Biochemist: This site mixes greasy side chains and exposed loop backbone with acidic residues, so a binder has to cover nonpolar surface without stranding polar groups. What are the two molecules?

Structural biologist: The target is a Knr4/Smi1-like domain-containing protein from Adhaeretor mobilis, and its partner is a 90-residue minibinder. All structures here are modeled, and every effect on binding is an estimate that no experiment has checked.

Biochemist: Here is the target sequence: MGLMGLKSTHVSKSAVYPSIPTQYKVFVNERGLFEGFTSGRPGYIRLWALENIMEFNADLSVDELAPGYIAFAGNGAGEVAAFDGTGAVFMLPMIGMEAQYADPIASSFSELAGRFKYSRRPSVVMRVWRQFKFLFHPLRK

And here is the starting binder: SKKRKRRKKLLKEIRKLQKFSKKGKFNIDNLKKLVKALKEFDPDFDVDVDDIDDIDDIDKLIKGLEKIKDKFNPHFIDNLIKFLKRIKKR

Here is the predicted structure of the unmutated complex.
């Protein structure tokens, strides 16, 4: 019932976002979208598909609220991971988002991706995390 | 669906409040609109719009949010409360 797919009905804005790093594009194309735990920060991450990034940033008003950032992933706990203009990775709160609250967590996507914990099979922990509410699903419990 | 539309409206009002707060243009009408959107989204949200007259009445909104917290994603409600407390201190 609490679906993530907020439909954008707005005309495309002339929003200014940093470029999505090539490292991210290559990773997603070659390894797919990671969702899972990390060693160190952010602790858990769900990457966004390239075709959804602009819509999600528009839905969050990232260009206005935290100029200089482009969000690319969520942590399942009300924060998004975002690139700045150099490709460094920061956490931003979804509610009360401002650039001054951007908290650095990695110098590049490759550094962040080195923290991803892959599993050969689903675990009990992975099932618990799949039940976690993510962006825009306030009614799911 | 109606539930999806109500969620979208609530998120839109939160975004408006964030934008006004960032620009220093917050006023009590923005808070009243958020209260109305919350009541539409969850009728059990028990804050009366007419009881919201100034910034100190944010405490009433926070209290109402805590009562419905278990019905929502707890991170969503906790983050909204945190934001509202930040607005009050400005």
């Amino acid at each position: 019932m609490g679906l993530m797919g907020l439909k954008s009905t707005h005309v495309s804005k002339s929003a200014v976002y940093p470029s999505i790093p090539t490292q991210y594009k290559v990773f997603v194309n070659e390894r797919g979208l990671f969702e899972g735990f990390t060693s160190g920060r952010p602790g858990y991450i769900r990457l966004w598909a390239l075709e959804n990034i602009m819509e999600f940033n528009a839905d969050l008003s990232v260009d206005e609220l935290a100029p200089g950032y482009i969000a690319f992933a969520g942590n399942g706990a009300g924060e998004v991971a975002a690139f700045d203009g150099t490709g460094a990775v920061f956490m931003l709160p979804m509610i009360g988002m401002e650039a001054q609250y951007a908290d650095p967590i990695a110098s590049s996507f490759s550094e962040l991706a080195g923290r991803f914990k892959y599993s050969r099979r689903p675990s009990v922990v992975m099932r618990v995390w799949r039940q976690f509410k993510f962006l825009f699903h306030p009614l799911r419990k | 669906s109606k539930k999806r539309k109500r969620r979208k409206k609530l998120l839109k009002e939160i975004r408006k409040l964030q934008k006004f707060s960032k620009k220093g243009k917050f006023n009590i009408d923005n808070l009243k609109k958020l209260v109305k959107a919350l009541k539409e989204f969850d009728p059990d949200f028990d804050v009366d719009v007419d009881d919201i007259d100034d910034i100190d009445d944010i405490d009433k909104l926070i209290k109402g949010l805590e009562k419905i917290k278990d019905k929502f994603n707890p991170h969503f409600i906790d983050n909204l409360i945190k934001f509202l407390k930040r607005i009050k201190k400005r």

Each step alters the template, meaning the best binder so far. What does F83->W do in helix 4?

Structural biologist: Predicted affinity is about the same. Tryptophan lies against target I95 and G96 just as phenylalanine does, although the binder settles a little differently. The larger ring finds no new partner, and the template stays.

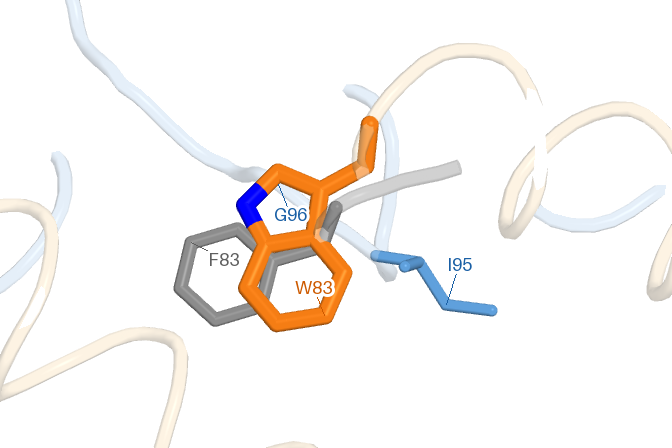
F83->W beside target I95 and G96, with the old side chain gray, the new one orange and target residues blue. Each close-up shows one of several predicted models, with close polar atoms joined by dashes; a bond that most other predictions lack is treated as absent in the text.

Biochemist: What about F83->Y together with the loop replacement R90->P?

Structural biologist: The pair ranks level with the template and is not kept. Tyrosine retains the contacts with target I95 and G96. Proline gives up the salt bridge from R90 to target E98, and binder N79 loses its hold on target I95. This step alone cannot separate the two replacements.

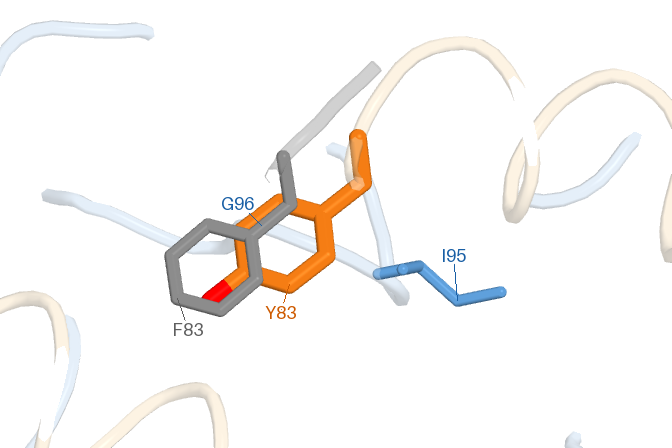
F83->Y with target I95 and G96.

Biochemist: And R86->T, in helix 4?

Structural biologist: Predicted binding is far weaker. The arginine hydrogen-bonds to the backbone of target G96 and rests against G96 and Y101. With threonine, the model cannot place the binder reliably. I infer that a short side chain cannot bridge that distance.

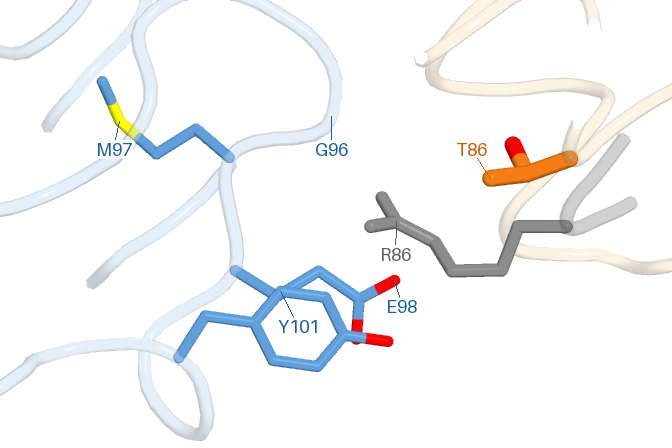
R86->T with target G96, M97, E98 and Y101.

Biochemist: How does F72->L fare, in a binder loop?

Structural biologist: It makes no real difference to predicted affinity, so the template stands. Leucine loses the ring's contact with target P138, but binder L11 picks up that proline and binder F76 meets target F134. Those gains may offset the loss.

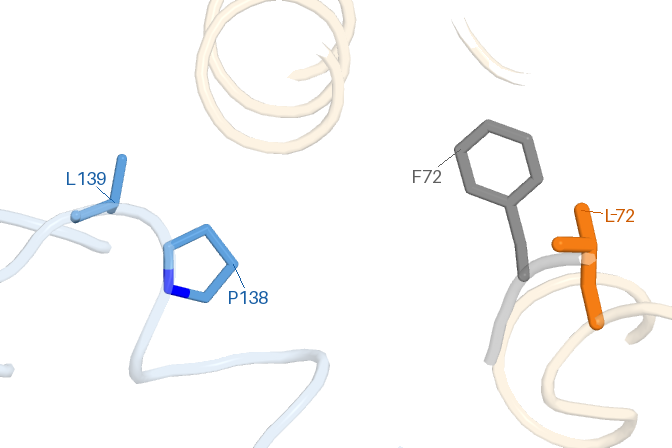
F72->L with target P138 and L139.

Biochemist: Suppose F83->Y is made by itself?

Structural biologist: Predicted affinity increases, and this becomes the template. The ring still covers target I95 and G96, while binder R7 gains a contact with target H137. A hydroxyl may suit a ring lying near polar backbone, but no new hydrogen bond appears to support that. The comparison also suggests that R90->P cancels this benefit in the earlier pair.

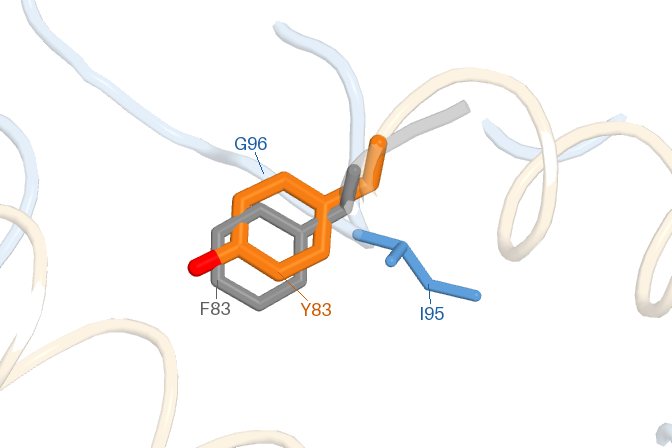
F83->Y as a single replacement, with target I95 and G96.

Biochemist: What happens with N79->E in helix 4?

Structural biologist: That ranks lower and is dropped. Asparagine only grazes target A77, G78 and I95, whereas glutamate leans on I95 and the binder moves. Closer contact need not help: a carboxylate beside a nonpolar side chain probably sheds water without compensation.

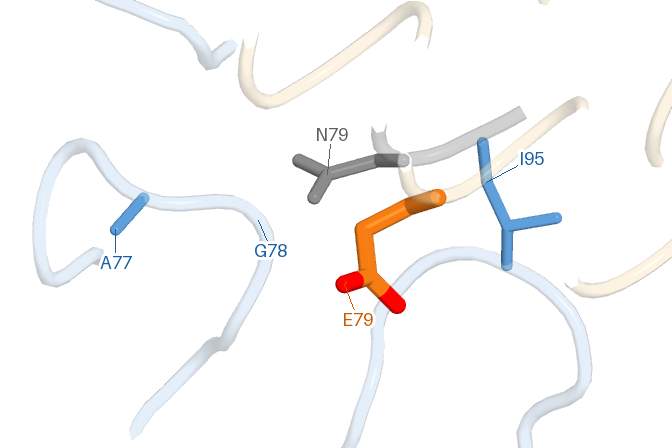
N79->E with target A77, G78 and I95.

Biochemist: Take F41->D in helix 2, combined with R86->K.

Structural biologist: Predicted affinity decreases sharply, and no dependable complex emerges. In this template F41 has no lasting target contact, while R86 bonds to the target's G96 backbone and touches Y101. Lysine keeps the charge but lacks arginine's flat, multi-donor tip; aspartate could disturb the binder's own packing. Either or both could be responsible.

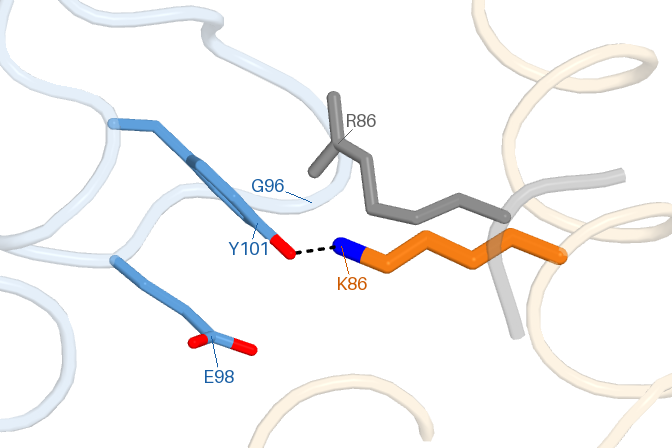
R86->K with target G96, E98 and Y101.

Biochemist: What does Q18->S do in helix 1?

Structural biologist: It ranks far lower. Glutamine stretches across target L65, I95 and G96, and with serine the binder's placement becomes uncertain. Serine is probably too short to fill the space between the target's helix and loop.

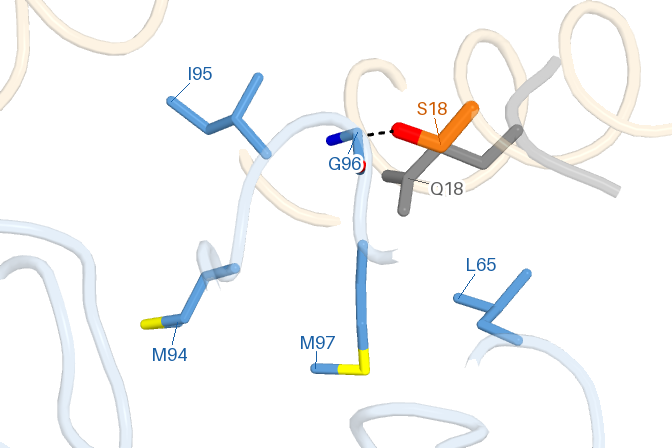
Q18->S with target L65, M94, I95, G96 and M97.

Biochemist: Back in the loop, what about F72->T?

Structural biologist: Predicted binding is essentially unchanged, and the template remains. The phenylalanine only brushes target P138 here, and threonine has no consistent partner. Binder K22 gains hydrogen bonds to the backbone of target E64 and L65, while binder R7 and N73 lose target H137 and F134, respectively. Like the leucine result, this suggests the ring is dispensable.

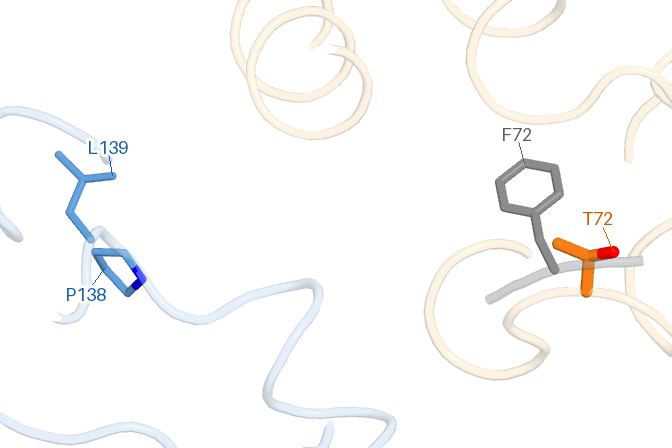
F72->T with target P138 and L139.

Biochemist: And L10->W, in helix 1?

Structural biologist: Predicted affinity is much lower, with no trustworthy docking arrangement. L10 makes no persistent target contact, so the interface offers no explanation. Perhaps the bulky indole disrupts how the binder's helices fit together.

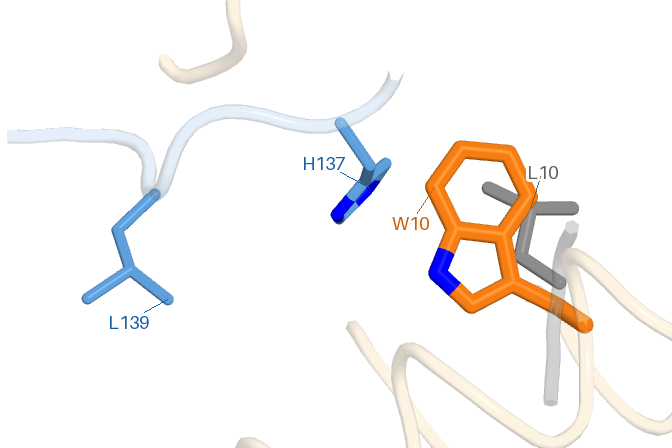
L10->W with target H137 and L139.

Biochemist: Further along that helix, how does R15->I turn out?

Structural biologist: Predicted binding is stronger, and the replacement is carried forward. Both side chains touch target L60, but isoleucine offers that leucine a wholly nonpolar neighbor, plausibly a better match. The binder also repositions: its Q18 trades packing against target G96 for a hydrogen bond to that backbone, K19 meets target S61, and R86 forms a salt bridge with target E98. Binder R7 lets go of target H137. The gain may therefore be spread across the interface.

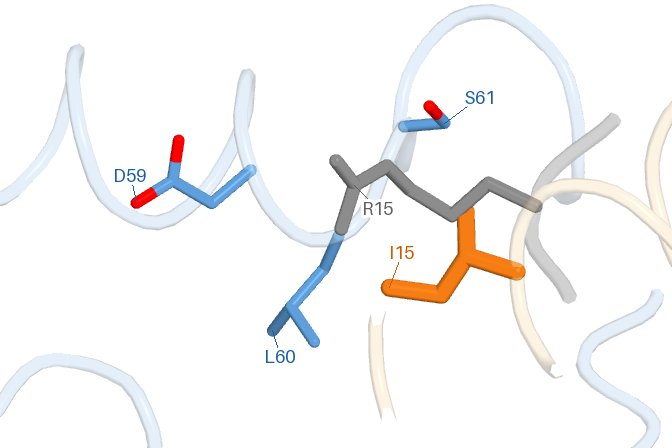
R15->I with target D59, L60 and S61.

Biochemist: What comes of L80->W in helix 4?

Structural biologist: Predicted affinity decreases, so leucine stays. Tryptophan turns a glancing contact with target I95 into a fuller one, and the binder loop holding F72 and N73 gains contacts, including a backbone hydrogen bond to target L135. However, binder N79 loses target I95, and R90 loses its salt bridge to target E98. The large ring may crowd its neighbors.

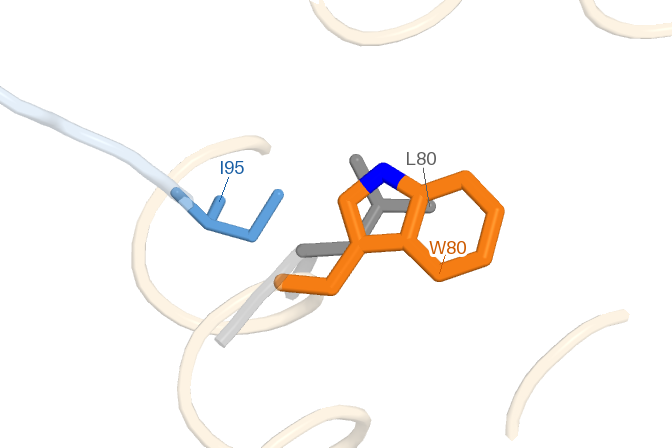
L80->W with target I95.

Biochemist: How about K22->V in helix 1?

Structural biologist: The design ranks far below the template and has no well-defined bound position. Lysine lies along target E64 and L65, offering a hydrocarbon stem to the leucine and a positive charge near the glutamate. Valine is nonpolar too, but it likely lacks the reach, and it carries no charge.

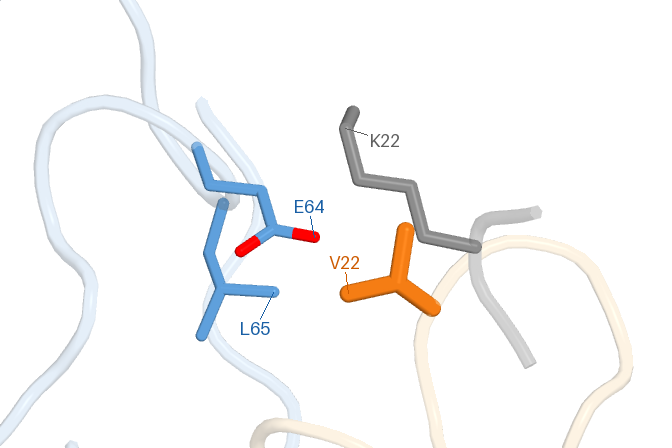
K22->V with target E64 and L65.

Biochemist: What does the loop replacement N73->D give?

Structural biologist: Predicted affinity holds about steady, and the template is unchanged. Asparagine skims target F136, and aspartate skims H137 instead. The binder shifts, and its F76 loses target L135. This position seems too peripheral for the added charge to matter much.

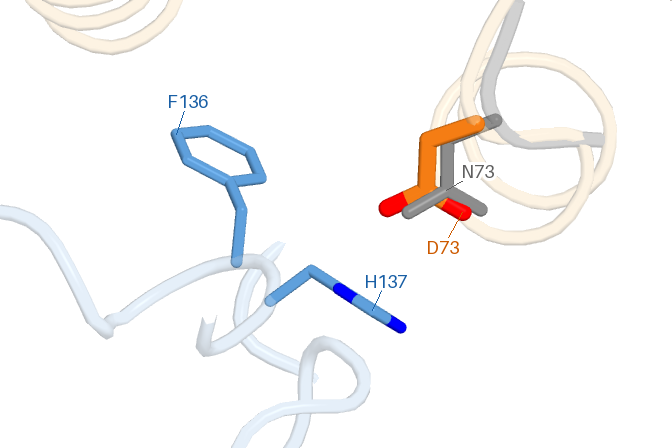
N73->D with target F136 and H137, the old binder overlaid on the new pose.

Biochemist: And L11->M with Q18->M, both in helix 1?

Structural biologist: Together they rank higher and become the template. L11 touches target M94, whereas M11 reaches both M94 and I95. M18 keeps target L65 and I95, exchanging glutamine's hydrogen bond to G96 for nonpolar contact with it. The binder adjusts, and its F76 leaves target L135. Flexible methionines may mold well to this greasy patch, but neither can be credited alone.

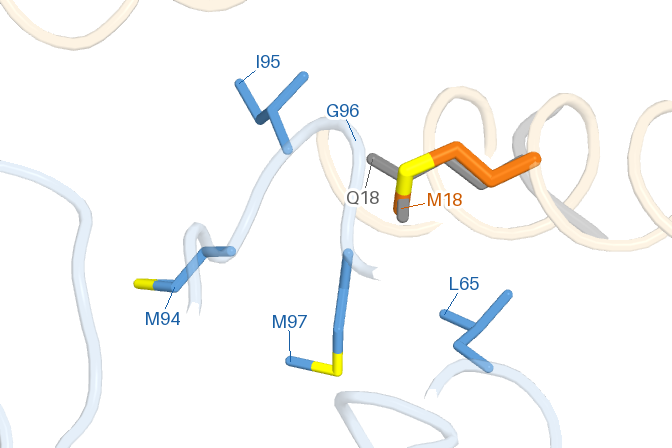
Q18->M with target L65, M94, I95, G96 and M97.

Biochemist: What follows from Y83->R in helix 4?

Structural biologist: Predicted binding is much weaker, and the model finds no convincing fit. Tyrosine covers target I95 and G96, as phenylalanine and tryptophan do in their designs. A flexible, charged chain apparently cannot substitute for an aromatic face there, even with the target's acidic E98 nearby.

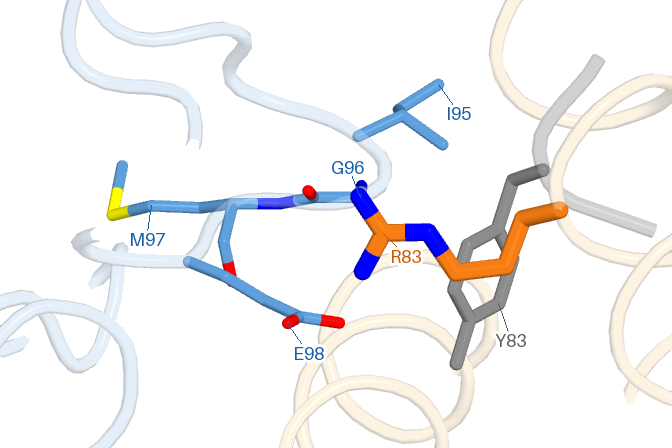
Y83->R with target I95, G96, M97 and E98, the variant overlaid on the earlier design's pose.

Biochemist: What about L80->G?

Structural biologist: Predicted affinity is far lower. Leucine sits against target I95 in this template, and with glycine the binding arrangement is unresolved. Removing the side chain probably leaves a gap, and glycine may also loosen helix 4.

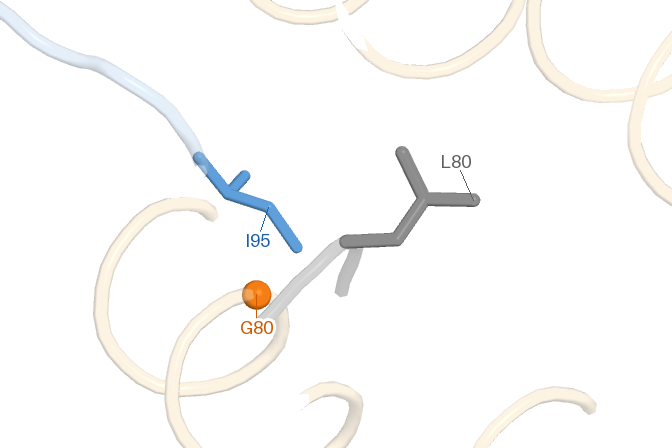
L80->G with target I95.

Biochemist: And L80->V?

Structural biologist: Here too, predicted affinity decreases steeply. Valine scarcely reaches target I95, and the binder moves. Its M11 leaves target M94 and I95 for F134, and I15 loses target L60. New contacts from binder M18 to target M94 and from N73 to the target's G76 backbone evidently do not compensate. With tryptophan, glycine and valine all ranking lower, the position seems to need leucine's size and shape.

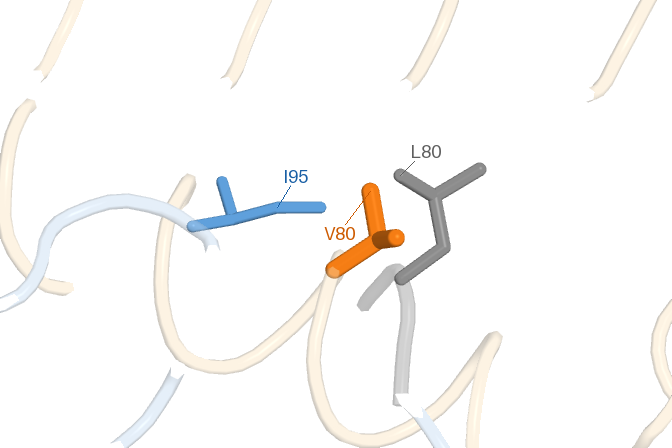
L80->V with target I95, the old binder overlaid on the new pose.

Biochemist: Which design comes out best overall?

Structural biologist: The one carrying F83->Y, R15->I, L11->M and Q18->M. It ranks far higher than the start, and its interface is predicted with confidence.

Its sequence is: SKKRKRRKKLMKEIIKLMKFSKKGKFNIDNLKKLVKALKEFDPDFDVDVDDIDDIDDIDKLIKGLEKIKDKFNPHFIDNLIKYLKRIKKR

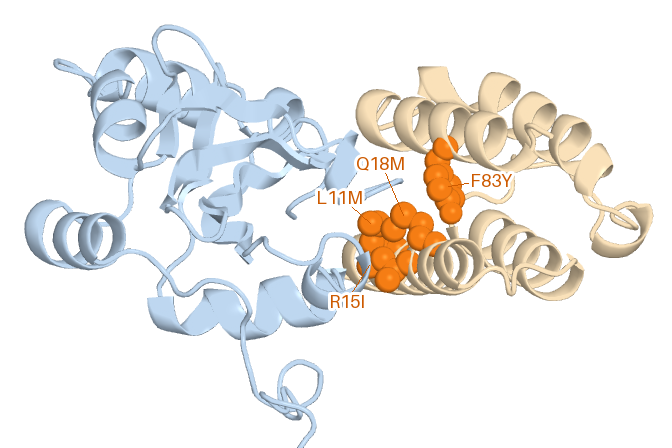
The whole final complex, with the target pale blue, the binder pale orange and side chains that differ from the start as orange spheres.

Biochemist: So what does this target want from a binder?

Structural biologist: The predictions favor a mostly nonpolar cradle around target I95, formed by binder M11, I14 and M18 in helix 1 and F76, N79, L80 and Y83 in helix 4. They favor a long side chain at 18, leucine at 80, an aromatic ring at 83, preferably tyrosine, and isoleucine at 15 against target L60.

Around that center, they favor long, positively charged side chains. Binder K19, K22 and K23 flank target E64, while R86 hydrogen-bonds to the target's G96 backbone and Y101 and pairs with E98. Binder loop positions 72 and 73 tolerate the replacements tried.

They argue against shortening binder positions 18, 22, 80 or 86, adding bulk at 10 or 80, and placing glutamate at 79 or arginine at 83, beside target I95.